Engineer: The target is a GCN5-related N-acetyltransferase from Bacillales, possibly just one domain of it.

Target sequence: MKSEYQIRPYQEQDFPAIQRLNAAEGWNQLVRLHDRTKLAWQHSNAAFVVEHAGEVVGYVRGMTDTQVTLYICELLIDAEFRGQGLAQQLFARLHEAYPTTRIEVLASSSSESFYRGQAFRPFYGFRKSFE

Starting minibinder: GVSDEDITDETLDNVEAAVKFIKKLLNVSKDFAKGAVDTMTYIIRKAVKKGTSADDTAAKLMKIFGDEEPGEVSELFKKFSKALYERIKKKANQ

A model of the two together, with the target as the first chain:
């Protein structure tokens, strides 16, 4: 029997689960900057979670103008739940919510092949840090 | 402040006591401390299940919540993390 998964909009009560996933993945700055990360989720209008048996096991956090562009800021699936098409289901849910947009992400070198396998065309982006 | 004497059955078994300990130790808000204790427990449970050592688990928790500089705070956090690991491991073997 296939596992029971539900994809639904992020809710503020999910935030502790978001941070548990971030910590487990070693995305430590998102955890350390607790209040900033929480506010980032509050201001993200394209945010969904994956539930399994009542537990959040994955998420996508994105921002969109609702019409043209949807940017994925982070996407994370619990390591124990990878390889089951959950990221693809999150992409489908984003498309269902905002069907006129194109989905864009700044992939790392380690995630590039994953996005190519999900039919993302490569574009080059730049990131500037103002420290 | 807090000290080694505050690592007790109560702080290891009671979430609210652990939150007060972590709040004082790390000098953070109550909301942060609640999240930190929840995350520490979650990471420790997964580590125990996978057979990851207490030392490696504490090192991971130090990277997330600890001060990278050596000192009394980082040493006490490491001690608490290891004690919590052993307590959770013991309960898992019940």
């Amino acid at each position: 029997m296939k596992s029971e998964y539900q994809i639904r909009p992020y809710q503020e009560q999910d935030f502790p689960a978001i941070q548990r996933l971030n910590a487990a993945e070693g995305w430590n700055q998102l955890v350390r900057l607790h209040d900033r990360t929480k506010l980032a989720w509050q201001h993200s209008n394209a945010a969904f979670v994956v539930e399994h048996a009542g537990e959040v096991v994955g998420y996508v956090r994105g921002m969109t103008d609702t019409q043209v562009t949807l940017y994925i800021c982070e996407l994370l699936i619990d390591a124990e739940f990878r390889g089951q098409g959950l990221a693809q289901q999150l992409f489908a849910r984003l498309h269902e919510a905002y069907p006129t947009t194109r989905i864009e992400v700044l992939a790392s070198s380690s995630s590039e092949s994953f996005y190519r396998g999900q039919a993302f065309r490569p574009f080059y982006g730049f990131r500037k840090s103002f420290e | 402040g807090v000290s080694d004497e505050d690592i007790t059955d109560e702080t290891l078994d009671n979430v609210e006591a652990a939150v007060k300990f972590i709040k004082k130790l790390l000098n953070v808000s109550k909301d942060f401390a609640k999240g930190a204790v929840d995350t520490m427990t979650y990471i420790i449970r997964k580590a125990v299940k996978k057979g990851t050592s207490a030392d490696d688990t504490a090192a991971k928790l130090m990277k997330i919540f600890g001060d990278e500089e050596p000192g009394e705070v980082s040493e006490l956090f490491k001690k608490f993390s290891k004690a919590l690991y052993e307590r959770i491991k013991k309960k898992a073997n019940q």

Analyst: Every structure and outcome here, and so every conclusion about binding, is computed rather than measured.

Engineer: What does I64→Q do, in the binder's helix 4?

Analyst: It comes out behind the starting design in the prediction, so I64 stays. Isoleucine rests against the target's A23, N28 and V31, and its backbone hydrogen-bonds to the target's R32. With glutamine there is no reliable placement of the binder. A polar amide may be a poor match for this partly nonpolar patch.

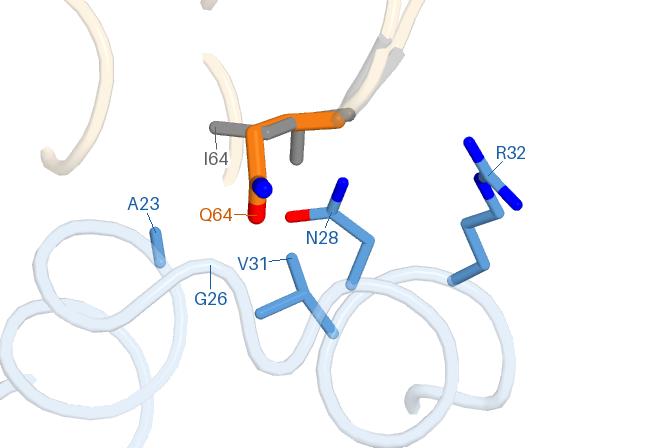
I64→Q overlaid on the earlier pose near target A23, N28, V31 and R32, with the old side chain gray, the new one orange and target residues blue. Here and below, any dashes link polar atoms that lie close in one sampled model; only those that persist from model to model count as bonds in the text.

Engineer: What about I43→R in helix 3, together with I64→Y?

Analyst: The pair is predicted to be harmful and is dropped. Both isoleucines touch the target's A23, and after the change the binding mode is uncertain. A long charged chain and a bulky ring may crowd that spot, but their effects can't be separated here.

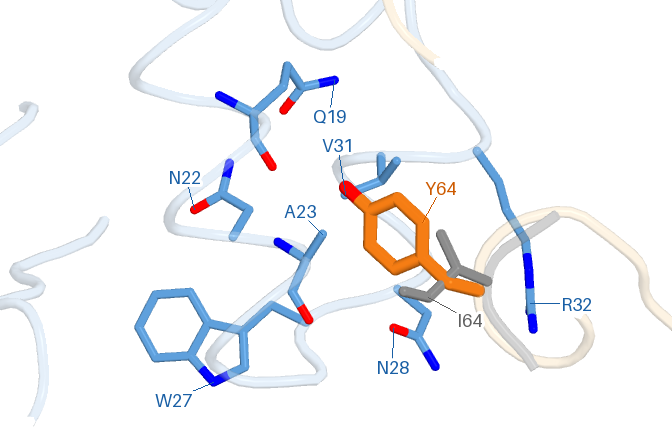
I64→Y overlaid on the earlier pose, with target residues including A23, N28, V31 and R32.

Engineer: And T11→S in helix 1 with F32→N in helix 3?

Analyst: This variant is superior by the score and becomes the best design so far. Position 11 has no lasting contact either way. The binder's F32 lies against the target's R32 and H34, whereas the smaller asparagine keeps only H34. The binder's I43 also gains contact with target A24. These shifts don't clearly explain the gain, and neither substitution can claim it alone.

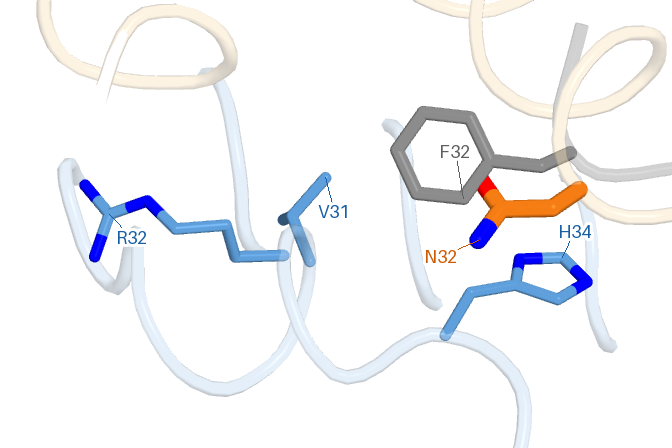
F32→N beside target V31, R32 and H34.

Engineer: From there, how do N32→T and Y42→Q fare, both in helix 3?

Analyst: They come out far behind in the prediction, and neither is kept. The binder's N32 meets target H34 and its Y42 lies against target R20, but the variant has no dependable pose. Losing a broad ring against the arginine could matter, as could placing threonine, a weak helix former, at 32.

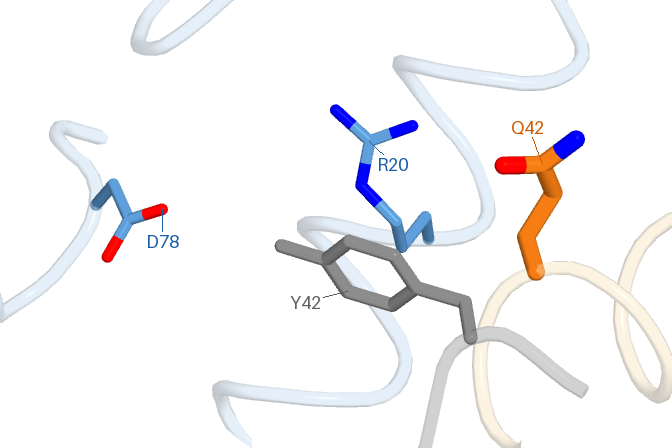
Y42→Q with target R20 and D78.

Engineer: What happens with G35→S and T39→I, along the same helix?

Analyst: Together they are predicted to be helpful, and both carry forward. Glycine has no steady contact, while serine hydrogen-bonds to the target's H34. Threonine only grazes target Q19, R20 and A23, while isoleucine settles against Q19 and R20. Its extra hydrocarbon plausibly suits the nonpolar stems of those side chains, though either substitution could be responsible for the gain.

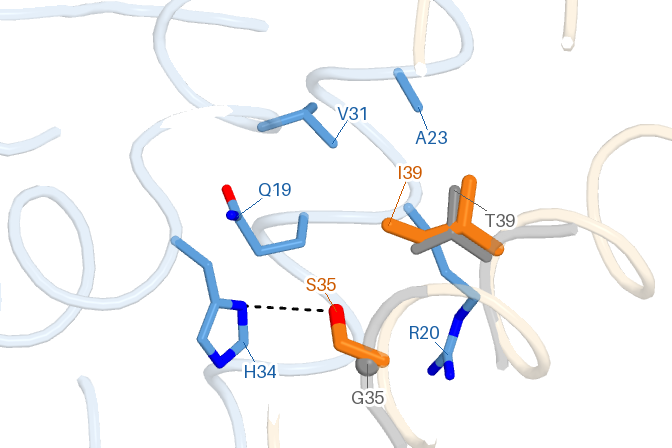
T39→I and G35→S among target Q19, R20, A23, V31 and H34.

Engineer: How does I64→Y do on its own?

Analyst: It is far inferior to the best design so far by the score. Isoleucine's fit against target A23, N28 and V31 gives way to an uncertain pose. Tyrosine alone is enough to cause this, which suggests there is too little room for its ring. I64 remains.

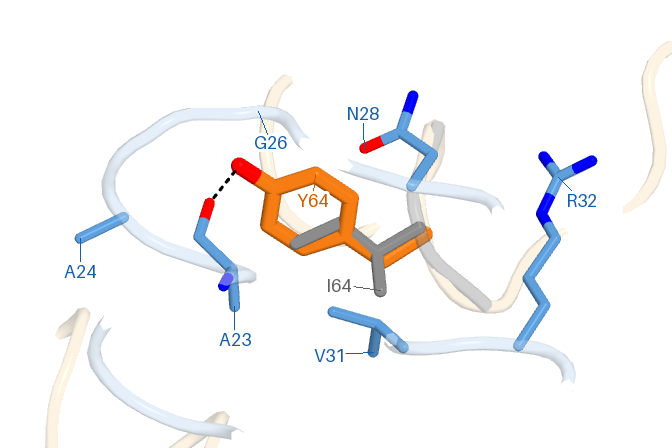
I64→Y near target A23, A24, N28, V31 and R32.

Engineer: And the charge reversal K46→E, in helix 3?

Analyst: It is predicted to be very harmful, so the lysine stays. K46 forms salt bridges with D78 and E80, in a loop of the target. Glutamate gives up both and puts a negative charge near E80, and the binder's K60 loses its hydrogen bond to the backbone of target A24. Trading attraction for repulsion is the likely cause.

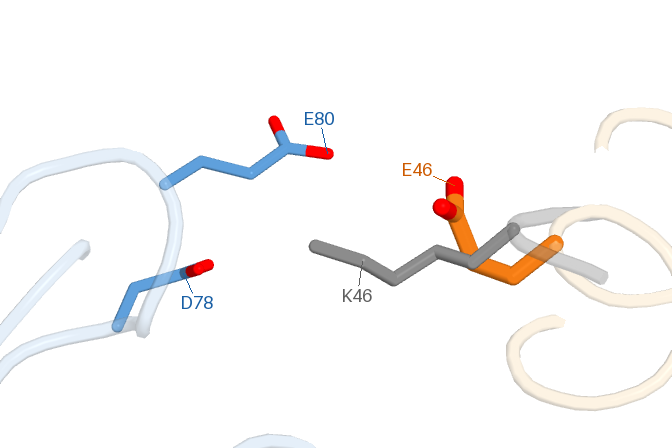
K46→E beside target D78 and E80.

Engineer: What does D31→E do, earlier in that helix?

Analyst: It comes out ahead in the prediction and joins the best design so far. The aspartate only brushes the target's H34, and the glutamate has no consistent target contact, so the contacts don't account for it. Glutamate generally favors helices more than aspartate does, which may contribute.

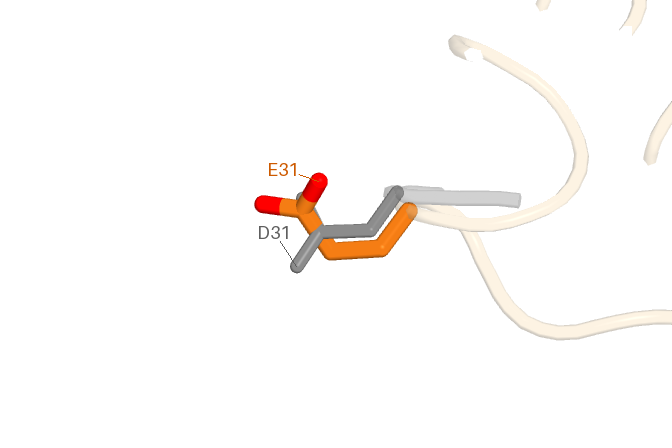
D31→E, with no target residue close enough to be drawn.

Engineer: How about N32→V with I39→M?

Analyst: That variant falls far behind in the prediction and is set aside. The binder's N32 touches target H34 and its I39 touches Q19 and R20, but with the replacements no trustworthy pose emerges. Both stay or become nonpolar, so the trouble may be shape, with valine branching near the backbone and methionine long and flexible. Either could be responsible.

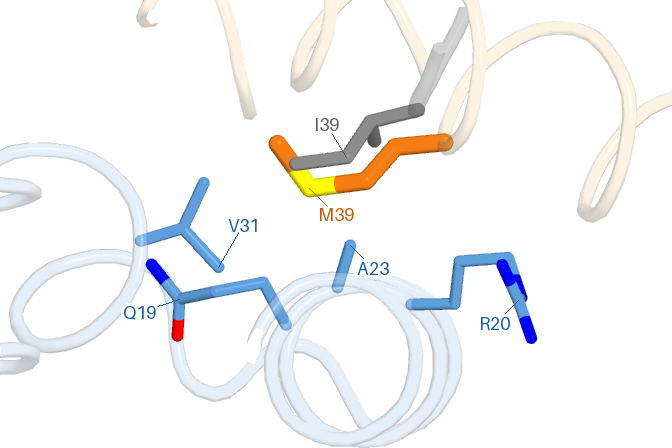
I39→M near target Q19, R20, A23 and V31.

Engineer: What does I64→Q do in the current background?

Analyst: By the score it is far inferior, and I64 is retained. Here isoleucine touches target A23 and V31. Glutamine keeps those, reaches N28, and hydrogen-bonds to N28 and the backbone of A23, while its own backbone bonds to target R32. The binder's I43 loses target A24. The added contacts don't explain the drop, though partly burying an amide may cost more than its hydrogen bonds repay.

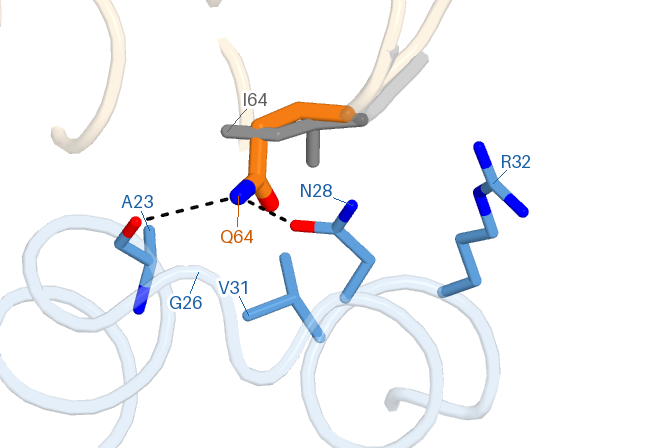
I64→Q among target A23, G26, N28, V31 and R32.

Engineer: And I39→S with K60→F, the latter in helix 4?

Analyst: The combination is predicted to be harmful and isn't adopted. Serine only skims the target's Q19, R20 and A23, losing isoleucine's close fit. The binder's K60 touches target A24 and hydrogen-bonds to its backbone, while phenylalanine, which has no side-chain donor, lies against G26 instead.

The rest of the binder adjusts: I64 meets target G26, F65 meets A23, E68 forms a salt bridge with R32, and S35 loses its bond to H34. The new contacts apparently don't make up for the lost ones.

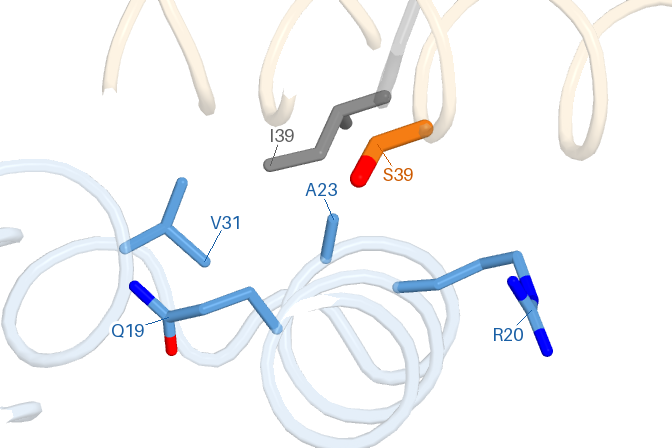
I39→S near target Q19, R20, A23 and V31.

Engineer: How does D38→E fare, in helix 3?

Analyst: It comes out far behind in the prediction, so D38 stays. The binder's aspartate forms a salt bridge with target R20, while glutamate makes only glancing contact with P16 and R20. The charge is unchanged, so the extra carbon probably puts the carboxylate out of position.

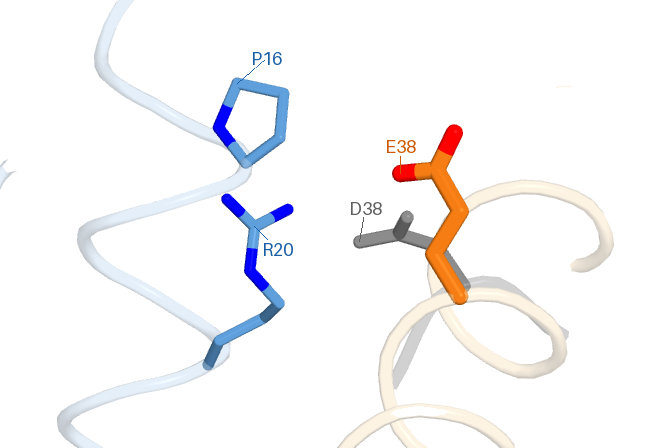
D38→E beside target P16 and R20.

Engineer: What about Y42→T with I43→Q?

Analyst: This variant is inferior by the score and goes no further. Threonine still touches target R20, but glutamine hardly reaches A23 and A24, which isoleucine covers. The binder's E31 gains contact with target K38, and I39 with A23. However, S35 loses its bond to target H34, and K46 loses both salt bridges. The swaps may shift how helix 3 sits, though neither is isolated.

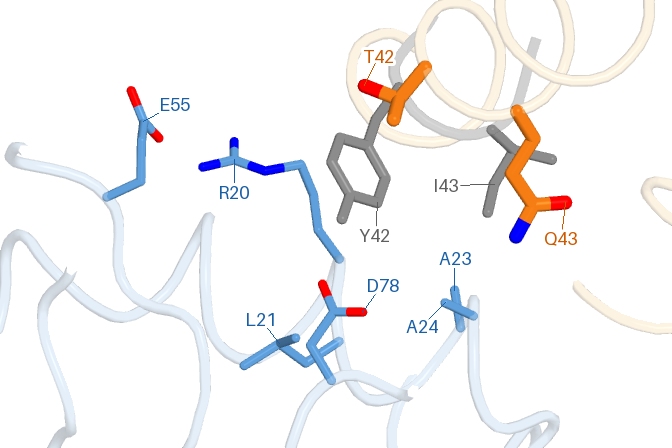
Y42→T and I43→Q with target residues including R20, A23, A24 and D78.

Engineer: And S35→N with I43→Y?

Analyst: The prediction puts them far behind, and both are discarded. The binder's S35 hydrogen-bonds to target H34 and its I43 sits on A23 and A24, whereas the variant can't be placed with confidence. Both replacements are larger, so crowding at either site is possible.

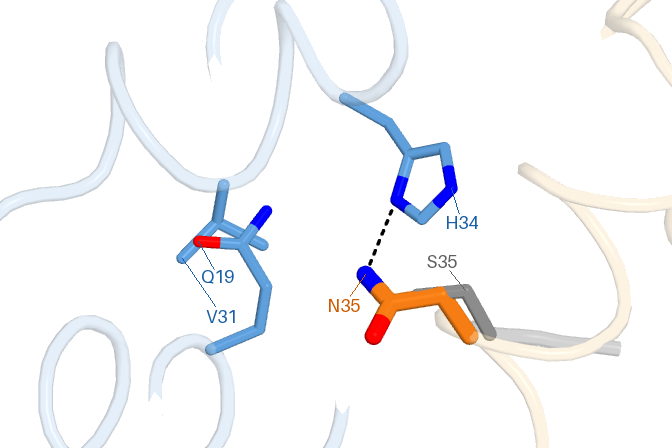
S35→N near target Q19, V31 and H34.

Engineer: What comes of N32→H with I64→A?

Analyst: The pair is predicted to be harmless but no better, so the best design so far is unchanged. Histidine touches target H34, as asparagine does. Alanine gives up isoleucine's hold on A23 and V31, only brushing target N28, V31 and R32, and the binder's S35 loses its bond to H34. Position 64 may tolerate shrinking better than added bulk or polarity, or histidine may be offsetting a loss.

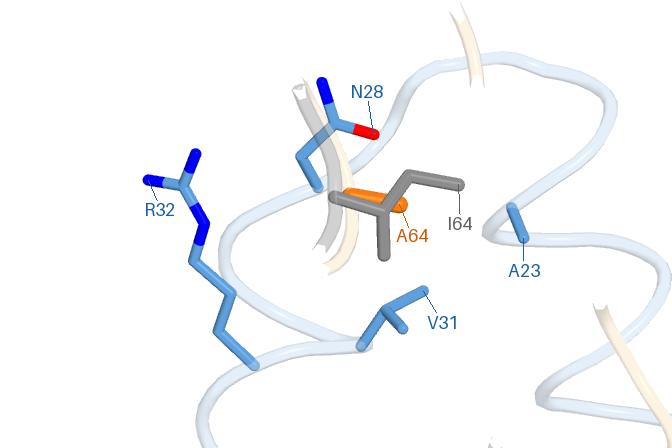
I64→A near target A23, N28, V31 and R32.

Engineer: How does I39→L do?

Analyst: It is predicted to be strongly harmful, and I39 stays. Isoleucine fits against target Q19 and R20, while leucine leaves the pose unresolved. The two are isomers and similarly nonpolar, so the position of the branch appears to matter.

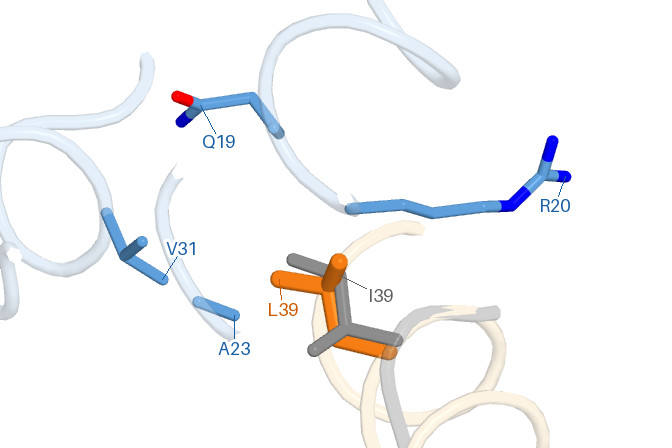
I39→L among target Q19, R20, A23 and V31.

Engineer: And F65→Y, in helix 4?

Analyst: Tyrosine comes out ahead in the prediction and is carried forward. Phenylalanine rests on the target's V31, while tyrosine only grazes it, so the contacts don't explain the improvement. A hydroxyl might suit a ring that is partly exposed to water, but that is a guess.

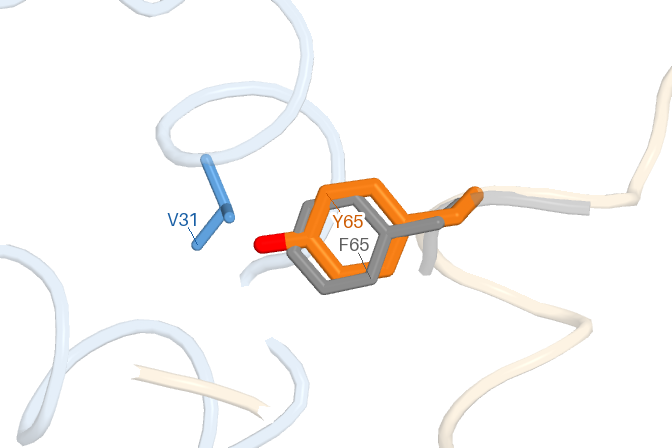
F65→Y beside target V31.

Engineer: What about S35→D with I64→V?

Analyst: The variant is inferior by the score, so S35 and I64 remain. Aspartate keeps serine's hydrogen bond to target H34 and also presses against it. Valine retains target N28 and V31 but loses A23 and the backbone bond to R32.

The binder's Y65 gains contact with target V31. Its E31, which by now hydrogen-bonds to target H34, loses that bond, along with an unfavorable approach to target D35. Since alanine at 64 is tolerated in another pairing, valine's smaller size can't simply be blamed.

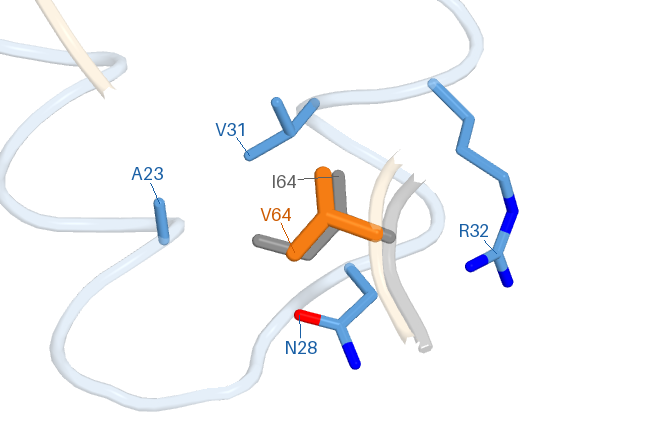
I64→V near target A23, N28, V31 and R32.

Engineer: How do S29→K, in a binder loop, and N32→F fare?

Analyst: They are predicted to be helpful, and both are kept. Position 29 has no regular target contact before or after. Phenylalanine touches target R32 as well as H34, where asparagine reaches only H34. The binder's I39 gains target A23 and Y65 gains V31, while I43 loses A24.

The ring's wider coverage may help, but the reverse swap was also part of an earlier improvement. The partner substitutions or the changed background could be what matters.

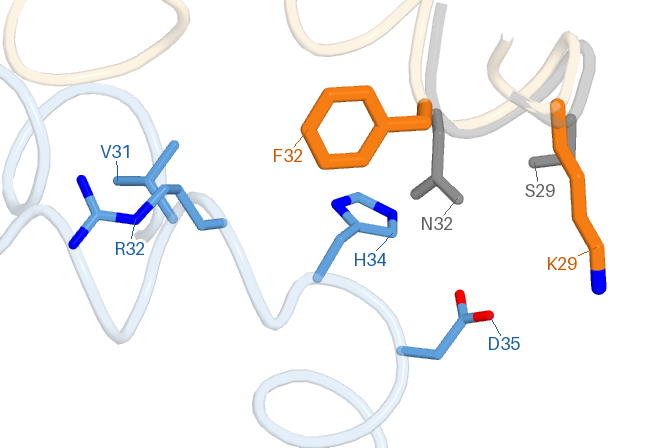
N32→F and S29→K with target V31, R32, H34 and D35.

Engineer: Which design is best overall?

Analyst: That last variant, which comes out far ahead of the start in the prediction and has a confidently modelled interface. It carries T11→S, S29→K, D31→E, G35→S, T39→I and F65→Y, with phenylalanine restored at 32.

Final sequence: GVSDEDITDESLDNVEAAVKFIKKLLNVKKEFAKSAVDIMTYIIRKAVKKGTSADDTAAKLMKIYGDEEPGEVSELFKKFSKALYERIKKKANQ

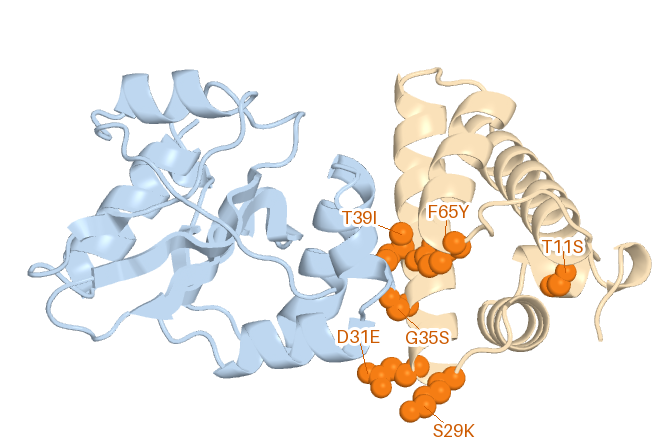
The whole final complex, with the target pale blue, the binder pale orange and side chains that differ from the start as orange spheres.

Engineer: What does this target want from a binder?

Analyst: The predictions favor a nonpolar center flanked by well-placed charges, on the binder's helices 3 and 4. Isoleucines at 39, 43 and 64 surround target A23, with I39 also on Q19 and R20, and I64 on N28 and V31. The clearest charge preferences are the binder's D38 facing target R20, and K46 facing D78 and E80.

In the final model, the binder's Y42 lies on target R20 and hydrogen-bonds to D78, while K60 bonds to the backbone of A24 and K63 uses its backbone to bond to R32. Both Y42 and K60 are only ever replaced in pairs, so their importance is less certain. Tyrosine is favored at 65, beside target V31, and glutamate at 31, which ends up touching target H34 and forming a salt bridge with K38 despite the nearby D35. Serine at 35 belongs to a favored pair, and position 32 accepts phenylalanine, asparagine or histidine against target H34, depending on context.

The predictions disfavor glutamate at 38 or 46, leucine at 39, and glutamine or tyrosine at 64. Every pair that replaces I43 with something larger or more polar also falls behind. Exact length and shape appear to count for more here than simply adding contacts.